The target is a tail assembly chaperone from Caudoviricetes, the tailed bacteriophages.

Target sequence: MKNLVGKRVEKSVDFVGDQVVIRKLSVSEVMEVQKLVAEHGGVKEGDDPSNPMALVRGVIRLGVNGADELTDEDFDTFPIDELNTLVSAVLAFSGIGEEAAKEAEGN

The starting minibinder, of 66 residues: SEESERRRLIEKLRALDRAIRTAERIIERNKGDDSKSSLNMYLTIKIIIDRPAKKQAEEALAELEQ

Folding the sequences together gives this model.
Amino acid sequence: MKNLVGKRVEKSVDFVGDQVVIRKLSVSEVMEVQKLVAEHGGVKEGDDPSNPMALVRGVIRLGVNGADELTDEDFDTFPIDELNTLVSAVLAFSGIGEEAAKEAEGN
Amino acid sequence: SEESERRRLIEKLRALDRAIRTAERIIERNKGDDSKSSLNMYLTIKIIIDRPAKKQAEEALAELEQ
């Protein structure tokens, strides 16, 4: 079992007309996503999410090969709908909210 | 056309509003239920993403109506 430490489960998905490789989040990475949600995803009185792009970038940096090398400015060049799809793919591949994602797409 | 774009934006706004409201209701219903932690995390992320998308669509629609 120790020889499997650090092994990643991966698949390719479409992104901006090309392919990127996503990977299943580890237990520690799921905990990091929970932290990002707590830090950047709270909706305070007055409607402004504190930093939705920090959450999006954080999930993608964790779950997409090579994305940890991207700057915030690099992320700003991508269409938001493409980034949203990529976040959803990473979460679904990791078993996070898969039932809700299927229902939303099917409606 | 400008009329076709306006209909697209209105439809998008309605869909986003429904998605946000549904996610908020489910999260509140599941409050305190640890077995729903993964689902609530996903729905929270979806709200965080959908609220700015809704605001952008509202702004685009306002520009068409001037």

The site is mostly helical. It combines nonpolar target residues such as Val37, Leu55, Leu91 and Ile96 with polar Asn84 and Ser88 and a C-terminal stretch rich in alanine and glutamate. All structures and outcomes here are computed, not measured, with each effect inferred by comparing modelled interfaces.

The first design makes the swaps Met41Leu/Ile48Phe in the binder's second helix. The starting binder has no reliable placement on the target, so the old contacts are unknown. In terms of predicted binding, the pair is a step backward. The variant cannot be placed reliably either, leaving no contacts to explain the loss.

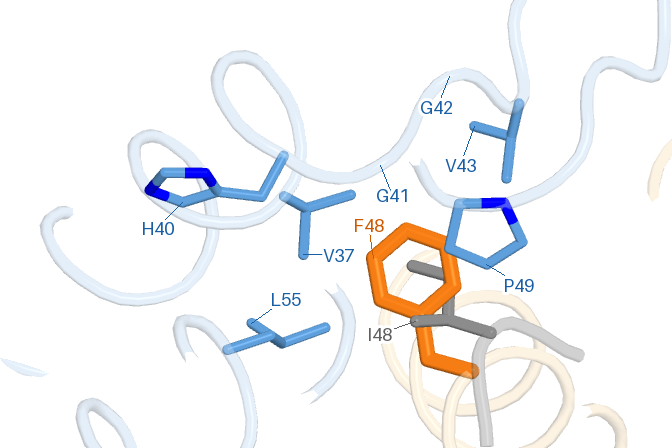
Ile48Phe near target Val37, His40 and Leu55, with the old side chain gray, the new one orange and target residues blue. Here and below, any dashes link polar atoms that lie close in one sampled model; the description keeps to bonds found in a majority of the models.

Tyr42Pro/Leu43Gln/Ile48Lys alters the same helix of the starting binder. The computed verdict is an impaired binder. Placement remains uncertain; proline may disrupt the helix, while the other swaps remove nonpolar surface.

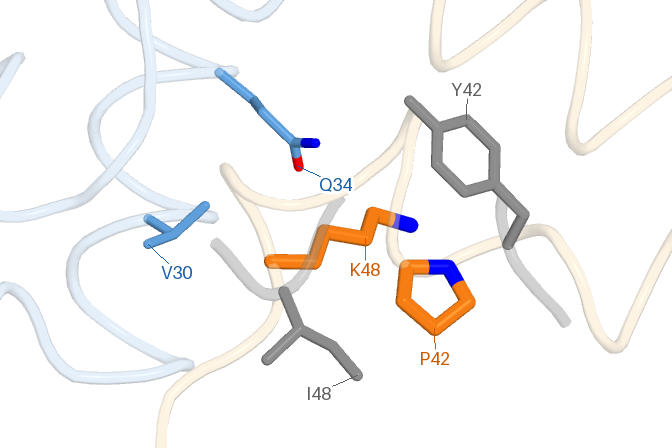
Ile48Lys and Tyr42Pro with target Val30 and Gln34, the old binder laid onto the new pose.

Leu13Ile/Ala53Met changes one residue in each helix of the starting binder. With these swaps, it is predicted to bind more avidly, and this becomes the running best. A defined complex appears, with binder Met53 against target Ile80, Asp81 and Asn84, while Ile13 makes no lasting contact. Methionine's reach plausibly supplies a foothold, though neither swap is tested alone.

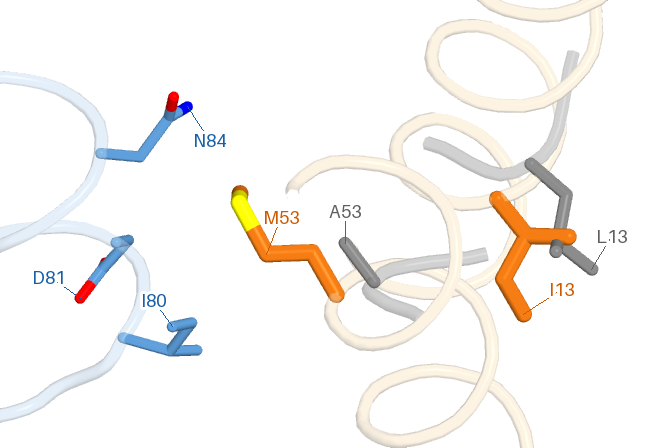
Ala53Met and Leu13Ile with target Ile80, Asp81 and Asn84.

Lys46Ser/Ile48Leu replaces a lysine hydrogen-bonded to target Asn84 and Ser88, and an isoleucine resting on target Gly41, Pro52 and Leu55. Predicted binding takes a large step backward from the running best. The defined complex is lost, perhaps because serine cannot reach the lysine's partners or leucine's branching fits poorly.

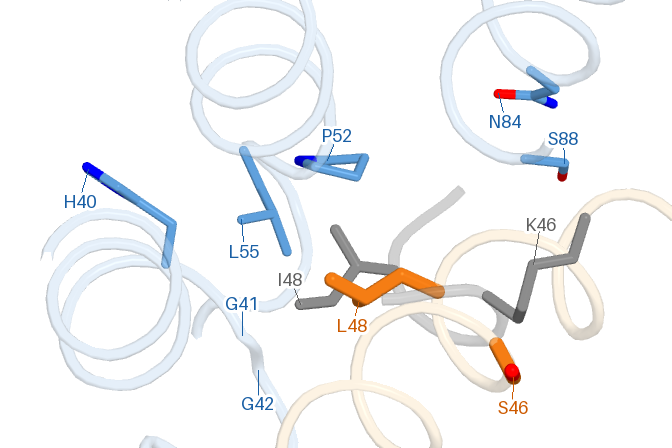
Ile48Leu and Lys46Ser with target Pro52, Leu55, Asn84 and Ser88.

Thr44Lys lengthens a binder residue lying against target Val37. The modelled result is an equivalent binder, and the swap is not kept. Lysine also meets Val37, suggesting that its hydrocarbon stem can stand in for threonine.

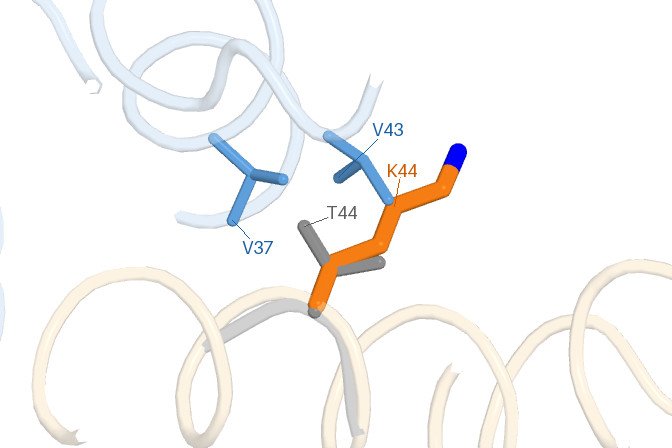
Thr44Lys beside target Val37 and Val43.

Met41Asn/Arg51Ile/Met53Phe changes three interface residues. Binder Met41 contacts target Gln34 and Ile96, Arg51 hydrogen-bonds to the target backbone at Gly42 and Val43, and Met53 covers target Ile80, Asp81 and Asn84. The variant is expected to bind far less avidly. It has no settled position; lost packing, lost hydrogen bonds or a rigid ring could each be responsible.

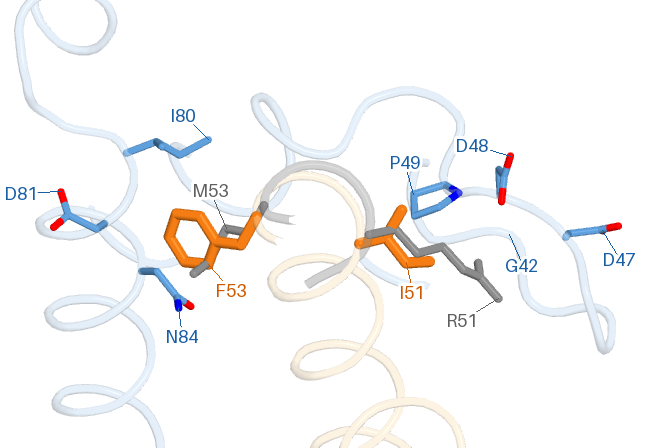
Met53Phe and Arg51Ile with target Gly42, Ile80, Asp81 and Asn84.

Met41Gln/Ile49Val replaces the methionine beside target Gln34 and Ile96, and an isoleucine touching target Val56, Asn84 and Val87. For predicted binding, this is a major setback. The docking becomes uncertain, possibly because a polar amide and a shorter branch weaken nonpolar packing.

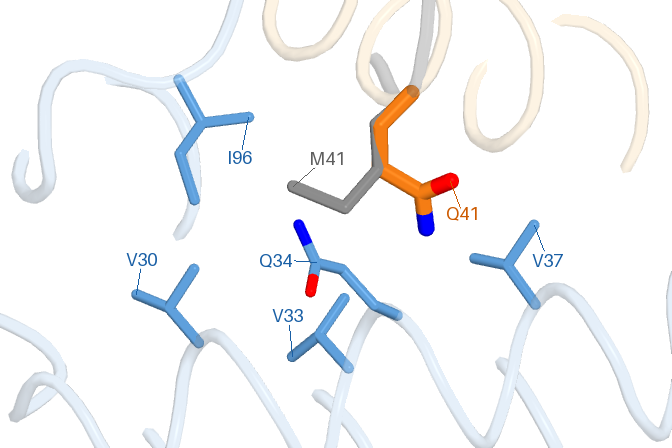
Met41Gln near target Val33, Gln34 and Ile96, the variant laid onto the earlier design's pose.

Tyr42Leu removes a binder ring lying across target Leu91, Ile96 and Gly97. The computed verdict is a severely impaired binder. No dependable complex remains, which suggests that this position needs more reach or polarity than leucine offers.

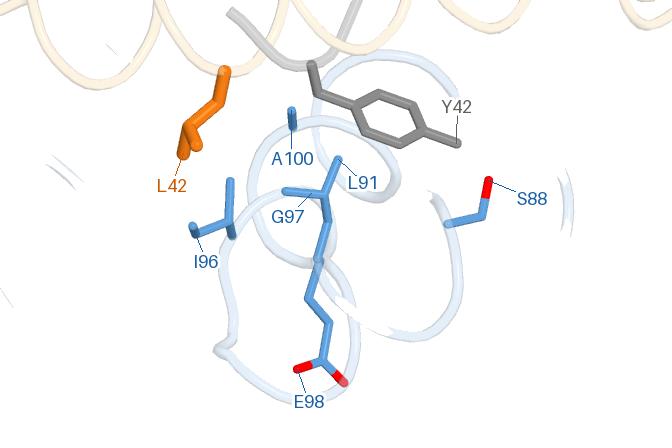
Tyr42Leu with target Ser88, Leu91, Ile96 and Gly97.

In Glu24Arg/Ser38Asp/Ile45Ala, the old glutamate grazes target Val43, the serine skirts the target loop around Ile96, and the isoleucine sits against target Val37, Leu55 and Leu91. The binder is predicted to hold far less tightly. It cannot be placed with confidence. Uncovering the hydrophobic patch is a likely cause, although the altered charges may contribute.

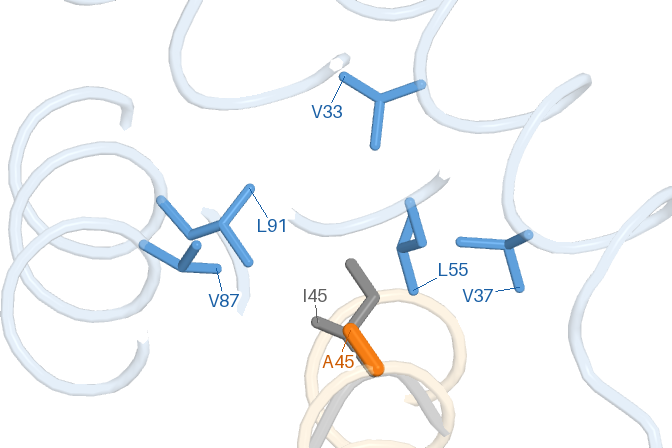
Ile45Ala facing target Val37, Leu55 and Leu91.

Ile26Leu/Met41Leu changes a first-helix residue with no regular target contact, plus the methionine on target Gln34 and Ile96. In modelled binding, it improves on the running best and is carried forward. Binder Leu41 keeps both partners and adds target Val33; Leu26 stays clear of the target, and Met53 loses target Ile80 and Asp81. Leucine may fit this surface more snugly, but it also appeared in the unsuccessful first design, so context seems to matter.

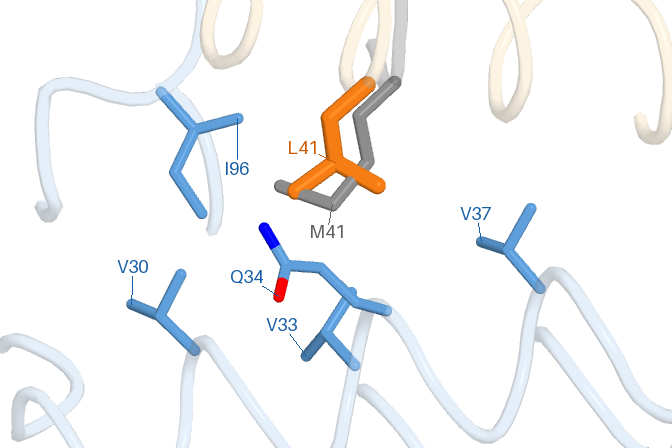
Met41Leu among target Val33, Gln34, Val37 and Ile96.

Ser38Leu/Tyr42Arg/Ile48Val replaces the serine skirting the target loop, the tyrosine on target Leu91, Ile96 and Gly97, and the isoleucine on target Gly41, Pro52 and Leu55. The prediction is an improved binder, the new running best. Binder Arg42 retains the tyrosine's partners, reaches target Ala101 and hydrogen-bonds to target Ser88. Val48 preserves the isoleucine's contacts, and Leu38 only brushes the surface. The binder also shifts, bringing its Thr22, Leu26 and Leu43 onto target Ala104, Glu103 and Ala100, respectively. Arginine's long stem and polar tip may supply what leucine lacked at 42, though the gain belongs to the swaps jointly.

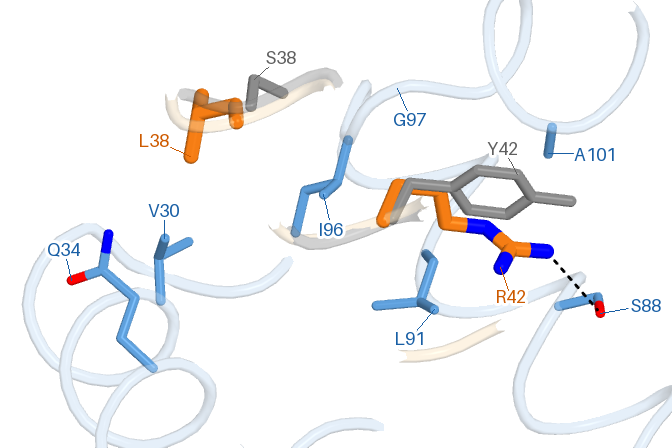
Tyr42Arg and Ser38Leu with target Gln34, Ser88, Leu91, Ile96 and Ala101.

Leu26Val/Leu38Ile alters one leucine resting on target Glu103 and another grazing target Val30, Gln34, Ile96 and Gly97. The binder is expected to bind much less avidly. Its placement becomes unreliable. Both replacements branch near the backbone, which helices tend to disfavor, and valine also has less reach.

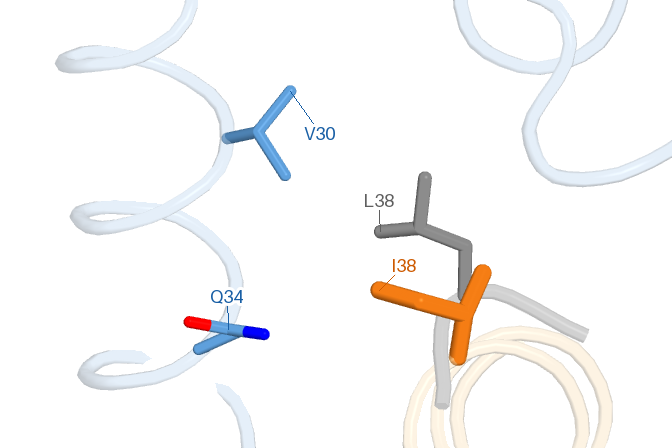
Leu38Ile near target Val30 and Gln34.

Ala19Lys enlarges a first-helix residue in faint contact with target Ala104 and Glu105. Computed binding falls far behind the running best. The lysine lies against Glu105, but binder Leu26, Leu39 and Lys46 lose their packing with target Glu103, Gly97 and Glu105, respectively. Despite its complementary charge, the larger side chain may push this target segment out of position.

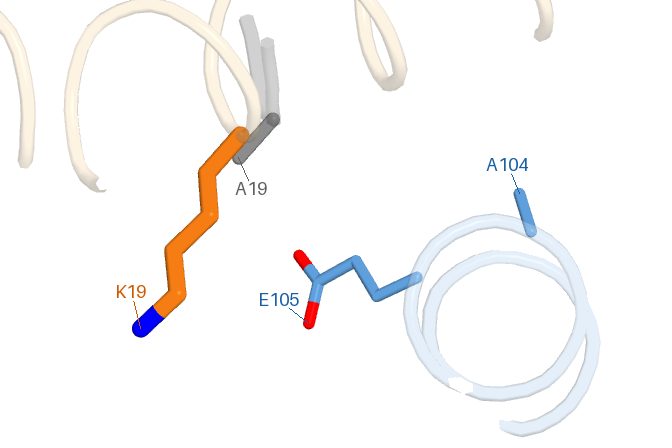
Ala19Lys beside target Ala104 and Glu105.

Leu26Glu/Arg29Lys/Leu41Gly replaces the leucine on target Glu103, an arginine grazing that glutamate, and a leucine now against target Gln34 and Val37. The modelled verdict is a badly impaired binder. No trustworthy pose emerges. The new glutamate could repel Glu103, while glycine removes packing and tends to loosen a helix.

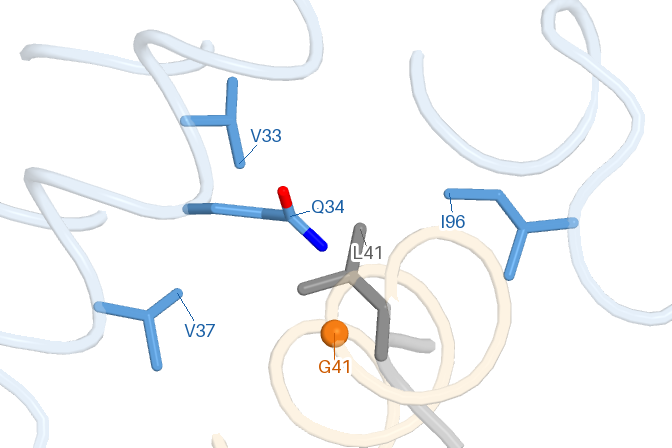
Leu41Gly with target Val33, Gln34, Val37 and Ile96.

Lys46Met neutralizes a binder lysine that now touches target Ala104 and forms a salt bridge with target Glu105. The variant is predicted to bind less avidly. Methionine settles against target Ala101 and Ala104, and binder Asp50 no longer sits near the like-charged Glu105. These changes apparently fail to repay the lost salt bridge.

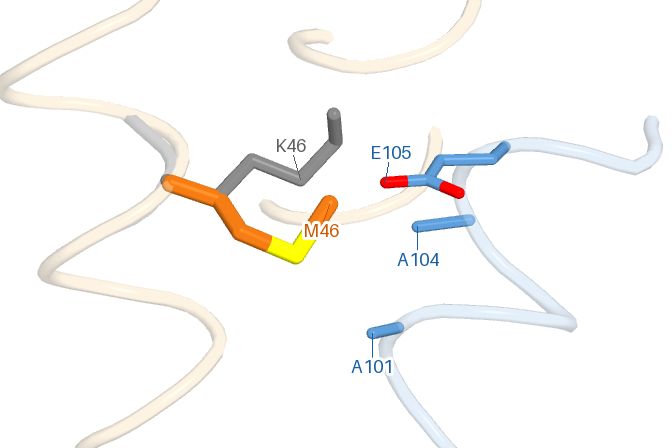
Lys46Met with target Ala101, Ala104 and Glu105.

Leu39Asp puts a charge where the binder's leucine contacts target Gly97 and Ala100. In predicted binding, it is a large improvement over the running best and is kept. Asp39 still meets Ala100. Binder Arg42 trades its hydrogen bond to target Ser88 for one to the Ile96 backbone and a salt bridge with target Glu98, while Met53 picks up target Asn84. Aspartate, about a helical turn from Arg42, may help orient it or stabilize the start of the helix.

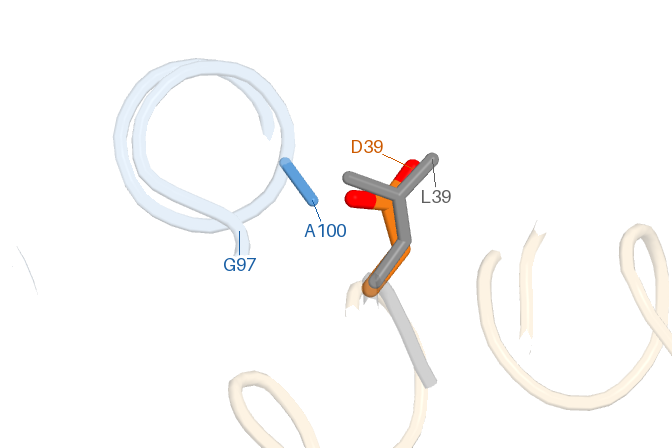
Leu39Asp beside target Gly97 and Ala100.

That design is the overall best, carrying Leu13Ile/Ile26Leu/Ser38Leu/Leu39Asp/Met41Leu/Tyr42Arg/Ile48Val/Ala53Met. Its interface is confidently modelled, and it is predicted to bind far better than the start.

Final sequence: SEESERRRLIEKIRALDRAIRTAERLIERNKGDDSKSLDNLRLTIKIVIDRPMKKQAEEALAELEQ

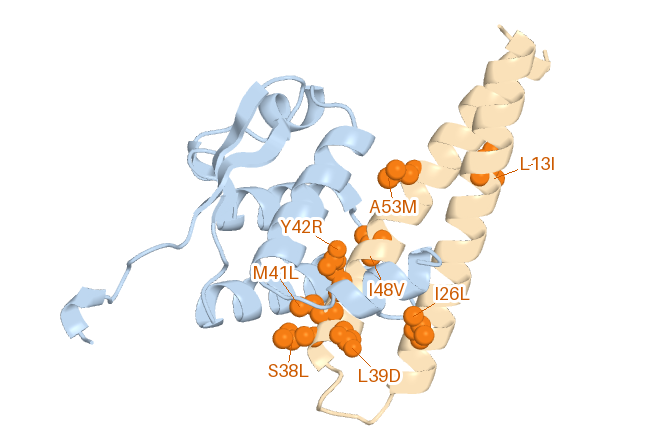
The whole final complex, target pale blue and binder pale orange, with side chains that differ from the start as orange spheres.

The predictions favor a binder whose second helix presents an aliphatic face: Leu41 and Ile45 toward target Val33, Val37, Leu55 and Leu91; Val48 and Ile49 toward target Pro52, Val56 and Val87; and Met53 toward target Ile80 and Asn84. Designs that shrink or add polarity at binder positions 41, 45 or 49 fare poorly, though always with several swaps at once.

Beside that face, the models favor long, positive side chains, with binder Arg42 and Lys46 pairing with target Glu98 and Glu105, and aspartate over leucine at binder position 39. The first helix adds Leu26 packing and salt bridges from Lys12 and Arg29 to target Asp81 and Glu103. Single swaps argue against leucine at 42, methionine at 46 and lysine at 19, where a small side chain appears to leave the target's C-terminal helix room to settle.